Mutating a minibinder against MbtK

The target is the lysine N-acyltransferase MbtK from Streptomycetaceae.

Target sequence: MRETPQGGIAGEATLLVPATEEHLPLLARWFADPEFVRGWGGRPLTREEVAAKYTGRRRPAVESLLVLQGADPVGYAQYVPAGPLEGGIDMVLLPRAQGRGLGPDAARALVRHLHTVLGWERVTVDPEACDHRAVRAWTKAGFRPVGPQGSQLLMESLE

Starting binder sequence: MDRRPIDPSRIQFVFYRGQAYSAILGILPDLSFELEDGESTVTVNGETYRARELPPEPDDDEEDELGARRFVLERDGEETELVVLYYRR

Co-folded model of the target and the binder:
């Protein structure tokens, strides 16, 4: 069974669905907020930048997703192929959704999908190395450290 | 209920003075903890600090495999944070 499940990529408490142009008003509000962007990285973005980057226009080079709890959008995620059977992911939740196990739940579901449906043998993440909360969250999602890359810690999940 | 002893063999990550250490990637700093009723101390690579443990963060769940202990280390009027991530078993 190699097809994406109808209704998205399901975890125990979360659901990942494709981000689309329909979500632009929501995503633009999130990425304009410095607190949200602190979790993602970089600077607050304009609506036009968000439309270009996070609404699915870069598919298939970047697959953009929303993280839902029930029907409630609580975060953004993406995956990026980096070779035939490997690539990276990243995820950020709204502050109100943090600290409730939702990030690790969604990350595990995404990684399982990448391994089992897309056949990826290696999934990576690269949090800031000194961000102990991010490192702990990715470890809970099954990632293990590989090595430093500048200010970041490369971590991986293998098939 | 009292989580004061930290088993060194279970430490997976240490975050100290802007650096991150991992048991899998290499050498953890040499840590020792002297947890006393009056004053606690922590020694990191031979440097001894007065230590105050911070309360658990709101998302700290005793059922999680990976626990966290956080300390404010003080010496000579300067403070730094120590975070230790460890397997609970």
């Amino acid at each position: 069974m190699r097809e994406t499940p109808q209704g998205g990529i399901a975890g125990e408490a979360t659901l990942l669905v494709p981000a689309t142009e329909e979500h632009l008003p929501l995503l633009a509000r999130w990425f304009a907020d410095p607190e949200f962007v602190r979790g993602w990285g970089g600077r607050p973005l304009t609506r036009e930048e968000v439309a270009a980057k996070y609404t699915g226009r870069r598919r298939p080079a970047v697959e953009s997703l929303l993280v839902l709890q029930g029907a409630d959008p609580v975060g953004y995620a993406q995956y990026v192929p980096a070779g035939p059977l490997e690539g990276g992911i990243d995820m950020v939740l709204l502050p109100r959704a943090q600290g409730r196990g939702l990030g690790p739940d969604a990350a595990r579901a995404l990684v399982r999908h990448l391994h089992t449906v897309l056949g990826w043998e290696r999934v990576t993440v690269d949090p800031e190395a000194c961000d102990h909360r991010a490192v702990r969250a990715w470890t809970k999602a099954g990632f293990r450290p590989v090595g430093p890359q500048g200010s970041q810690l490369l971590m991986e999940s293998l098939e | 209920m009292d989580r004061r002893p930290i088993d060194p063999s279970r430490i997976q990550f240490v975050f100290y003075r802007g650096q991150a250490y991992s048991a899998i990637l290499g050498i953890l700093p040499d840590l020792s903890f002297e947890l006393e009723d009056g004053e606690s101390t922590v020694t990191v690579n031979g440097e001894t600090y007065r230590a105050r443990e911070l309360p658990p963060e709101p998302d700290d769940d005793e059922e999680d495999e990976l626990g966290a202990r956080r300390f404010v280390l003080e010496r000579d009027g300067e403070e730094t944070e120590l975070v230790v991530l460890y397997y609970r078993r």

All structures and binding changes here are computed predictions, not measurements.

Problem: The binder's V83, on a strand, rests against the target's H132. With V83T, would the binder be predicted to hold on more firmly than the starting design, our first reference?

Solution: No, less firmly. T83 still meets H132, but the binder's L25 loses contact with target P145 and V146. Threonine resembles valine in shape, so its added polarity may be the cost here.

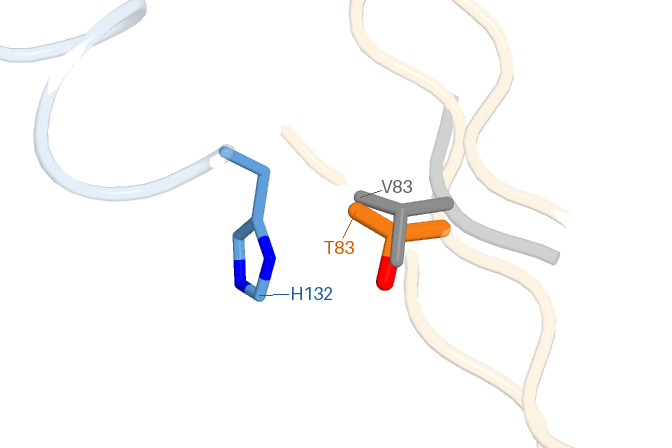
V83T beside target H132, with the old side chain gray, the new one orange and target residues blue. Here and below, any dashes link polar atoms that lie close in one sampled model; the text follows the consensus of the predictions, so the two can differ.

Problem: The binder's loop residue D64 forms salt bridges with target R136 and K140. Is binding predicted to be weaker or stronger with D64W?

Solution: Weaker. W64 lies against target R136, T139 and K140, but the salt bridges vanish and the binder's L66 stops packing against R136. A bulky ring apparently cannot make up for the negative charge.

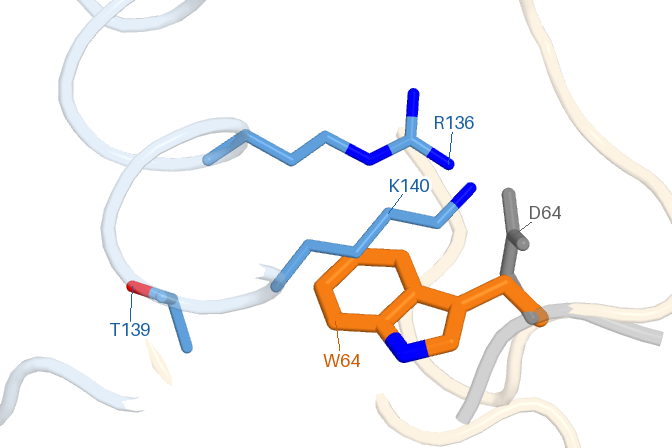
D64W with target R136, T139 and K140.

Problem: F15, on the binder's first strand, nestles against target C130, H132 and V135. Is F15M positive, negative or null for predicted affinity?

Solution: Strongly negative, most likely. The variant cannot be placed reliably on the target. Flexible methionine is hydrophobic, but this patch may need a flat, rigid ring.

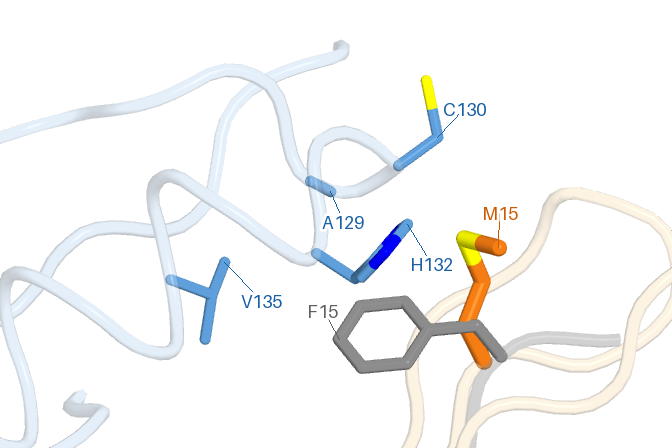
F15M with target A129, C130, H132 and V135.

Problem: The binder's loop residue D60 pairs with the positive charge of target R136. How would you describe the modelled impact of D60Y on binding?

Solution: Very negative, most likely. No dependable bound arrangement emerges. Tyrosine cannot form the salt bridge, and its bulk may add to the harm.

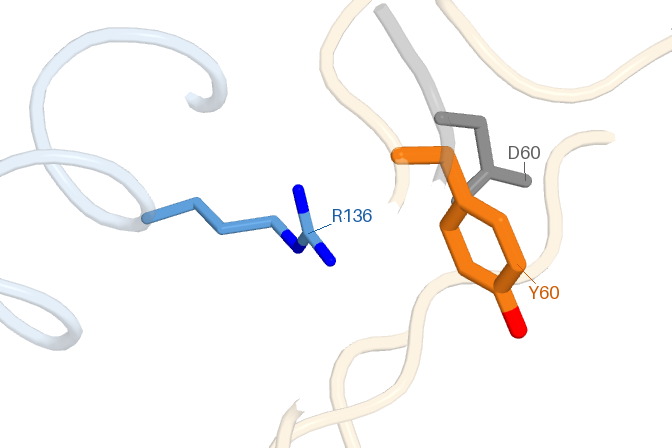
D60Y with target R136.

Problem: The binder's strand residue L66 touches target R136 and T139, with a backbone hydrogen bond to R136. After L66Q, is the binder expected to bind more or less avidly?

Solution: Far less avidly, it seems, and its position becomes uncertain. Glutamine has the same backbone, so the likely loss is leucine's nonpolar packing against the target helix.

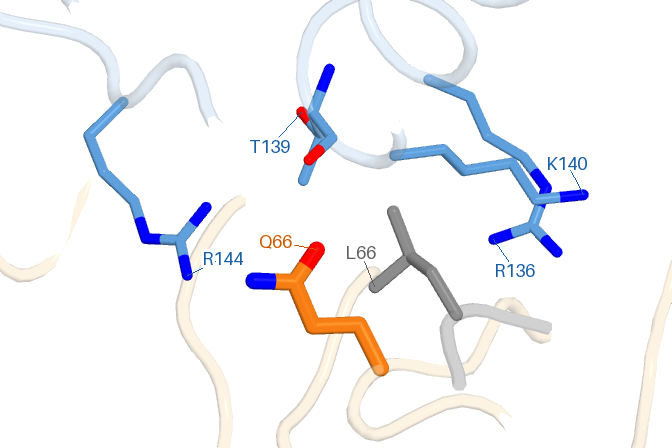
L66Q with target R136, T139, K140 and R144.

Problem: The binder's loop residue E65 makes no lasting contact with the target. True or false: E65D would boost predicted affinity.

Solution: True, it goes up, and this variant becomes the reference. D65 has no consistent target partner either, so the contacts do not explain the gain.

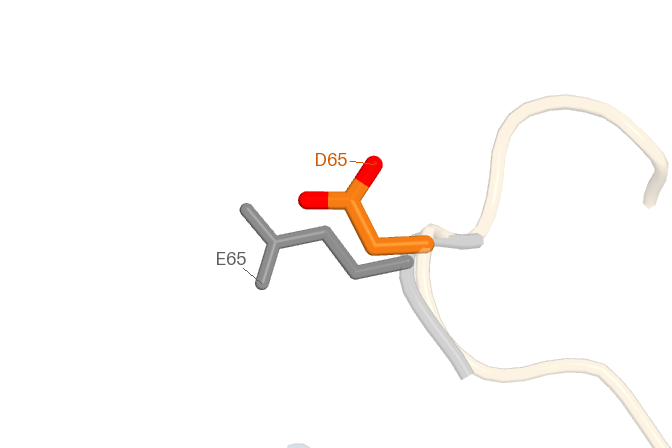
E65D, with no target residue near enough to draw.

Problem: With D65 in place, the binder's V83 still leans on target H132. Would V83T now give a firmer modelled hold?

Solution: No, a looser one. T83 keeps the H132 contact, leaving no clear cause, though a hydroxyl may suit this setting less well than a methyl group.

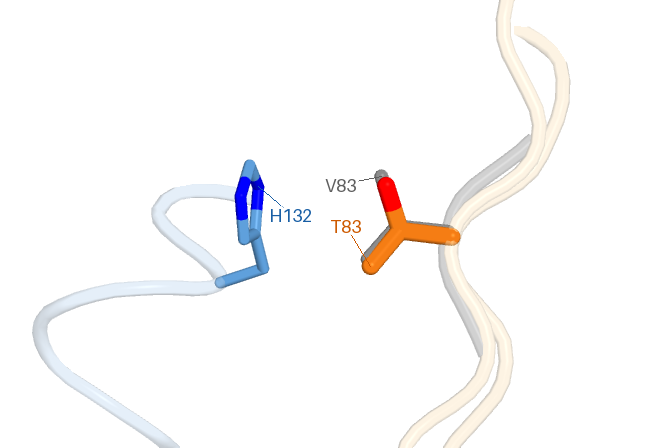
V83T in the E65D binder, with target H132.

Problem: F13, on the binder's first strand, sits against target V135, T139 and P145. Is the binder with F13K predicted to be weaker or stronger?

Solution: Much weaker, with no trustworthy placement on the target. Lysine removes the ring and brings a charge to a largely nonpolar patch, and either could hurt.

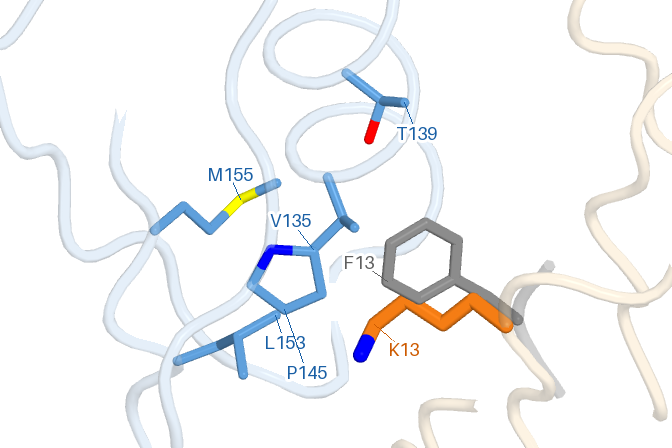
F13K with target V135, T139, P145, L153 and M155.

Problem: The binder's loop residue D59 touches target G99 and forms a salt bridge with R136. Does D59E rate as positive, negative or null for computed affinity?

Solution: Null, most likely, so the reference keeps D59. E59 still touches G99 but loses the bridge, and the binder's E57 stops packing against target R133. This bridge may be dispensable because other binder acids also pair with R136.

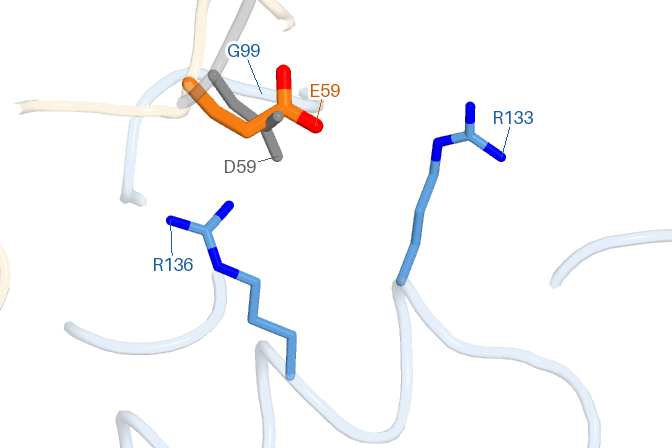
D59E with target G99, R133 and R136.

Problem: A20, on the binder's second strand, contacts A129 in a target loop. What is the predicted impact of A20V on binding?

Solution: Positive, most likely, and the reference now carries A20V + E65D. V20 has the same partner, A129, and its larger nonpolar side chain probably fills the space more snugly.

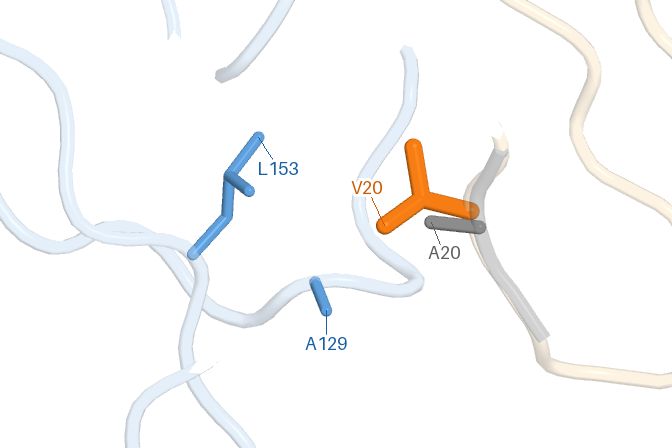
A20V with target A129 and L153.

Problem: In this reference, the binder's V83 again adjoins target H132. After V83T, is modelled binding more or less avid?

Solution: Apparently neither, and V83 stays. T83 retains the contact, while the binder's E57 gains a hydrogen bond to H132. That bond may offset a cost of polarity, suggesting that a mutation's effect depends on the surrounding sequence.

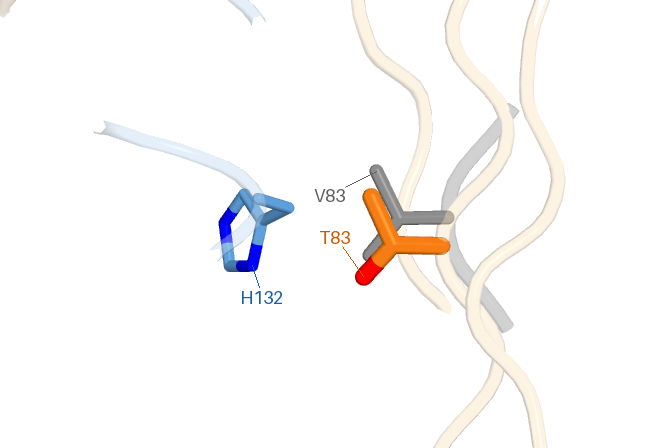
V83T in the A20V + E65D binder, with target H132.

Problem: The binder's F13 covers target V135, T139 and P145. True or false: F13S would raise computed affinity.

Solution: False; it falls steeply. S13 has no persistent contact with the target, presumably being too short and polar to cover this patch.

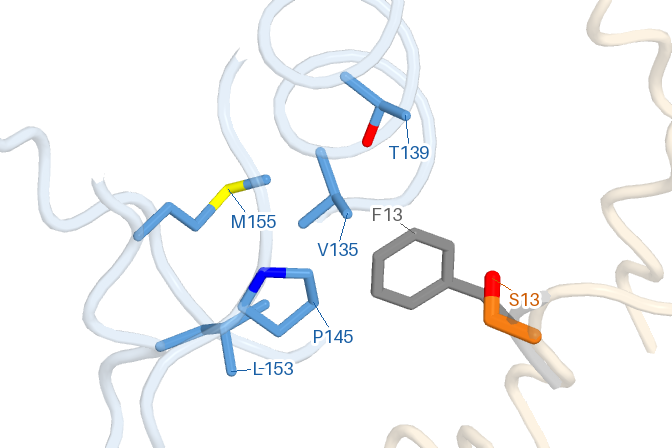
F13S with target V135, T139, P145, L153 and M155.

Problem: F13V puts a branched hydrocarbon where the binder's ring meets target V135, T139 and P145. Would this variant be expected to hold on more firmly?

Solution: No, far less firmly, and how it would dock is unclear. With lysine, serine and valine all faring badly, the position seems to need phenylalanine's size and shape as well as its nonpolar character.

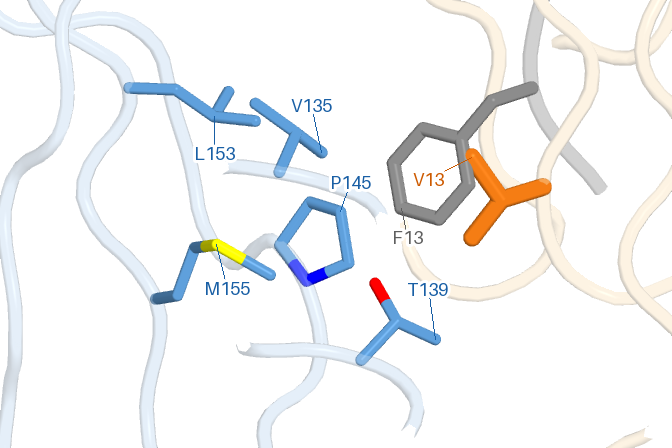
F13V with target V135, T139, P145, L153 and M155.

Problem: The binder's F15 fits against target C130, H132 and V135. Is predicted binding weaker or stronger with F15I?

Solution: Much weaker. As with methionine, no convincing complex is found, which suggests that an aliphatic side chain cannot stand in for the ring.

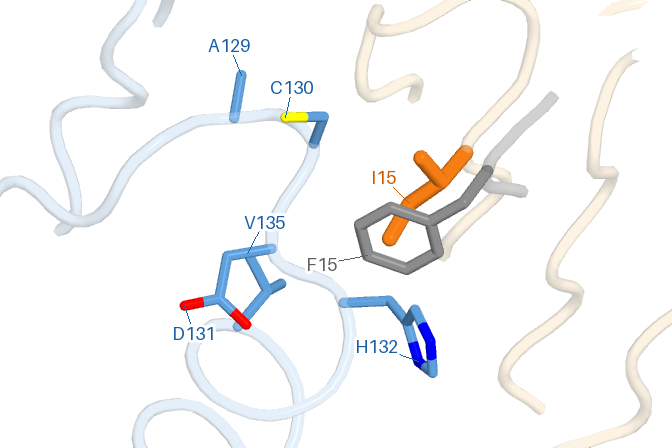
F15I with target A129, C130, D131, H132 and V135.

Problem: F15Y adds a hydroxyl to the binder ring that touches target C130, H132 and V135. Is this mutation positive, negative or null for modelled affinity?

Solution: Strongly negative, most likely. Y15 touches only H132, and the binder shifts. Its F13 trades target P145 for R136, its D59 loses the bridge to R136, and its V83 leaves H132. Its V20 gains contact with H132 and a backbone hydrogen bond with target A129, apparently too little to compensate. The site probably cannot accommodate the hydroxyl in the original orientation.

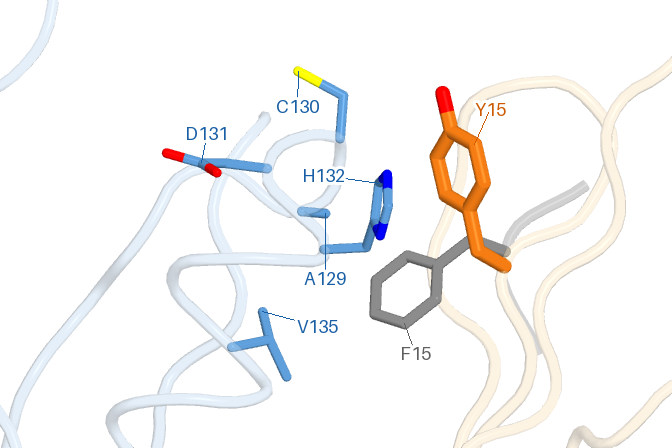
F15Y with target A129, C130, D131, H132 and V135.

Problem: The binder's loop residue L25 lies along P145 and V146 on a target strand. How would you describe the expected impact of L25I on binding?

Solution: Negligible, most likely, so L25 remains. I25 keeps those partners and reaches target G147, while the binder's L66 picks up target K140. Either hydrophobic isomer seems to serve, and added contacts need not improve predicted binding.

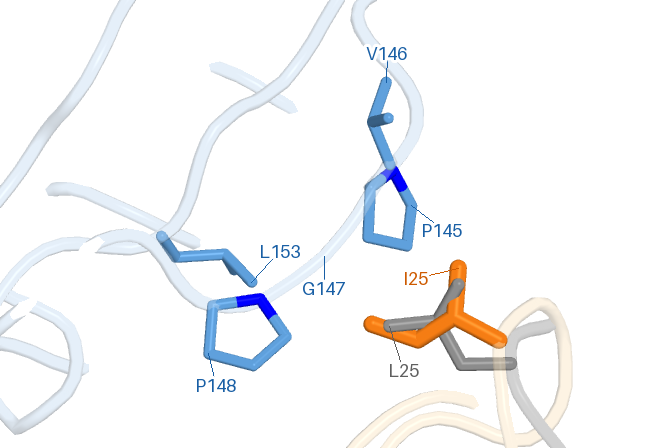
L25I with target P145, V146, G147, P148 and L153.

The best design overall carries A20V + E65D and is predicted to bind far better than the starting binder, with a confidently modelled interface.

Final binder sequence: MDRRPIDPSRIQFVFYRGQVYSAILGILPDLSFELEDGESTVTVNGETYRARELPPEPDDDEEDDLGARRFVLERDGEETELVVLYYRR

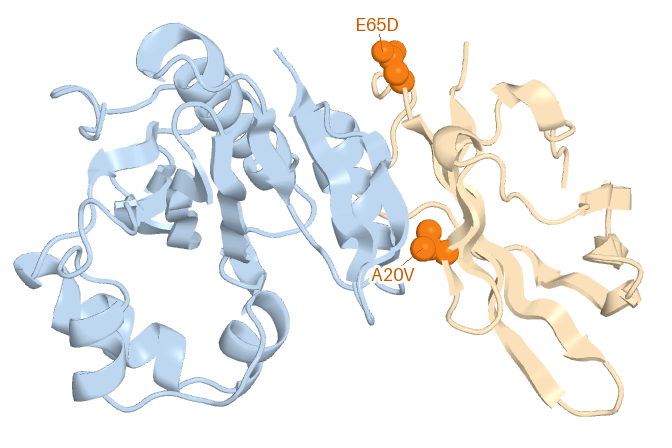
The final complex, with the target pale blue, the binder pale orange and the side chains from A20V + E65D as orange spheres.

Against this target, the predictions favor phenylalanine at binder positions 13 and 15, the first against target V135, T139 and P145 and the second against C130, H132 and V135. Around these rings they favor nonpolar binder residues: leucine at 66 against target R136 and T139, valine over alanine at 20 against A129, leucine or isoleucine at 25 along P145 and V146, and valine at 83 beside H132.

They also favor an acidic binder loop, with D60 facing target R136 and D64 facing both R136 and K140. Either acid serves at binder position 59, and aspartate is preferred at 65 despite having no stable target contact. The changes to avoid are replacing either phenylalanine, even with a close relative, trading D60 or D64 for a bulky aromatic, and making position 66 polar. Threonine at 83 is at best neutral for predicted binding.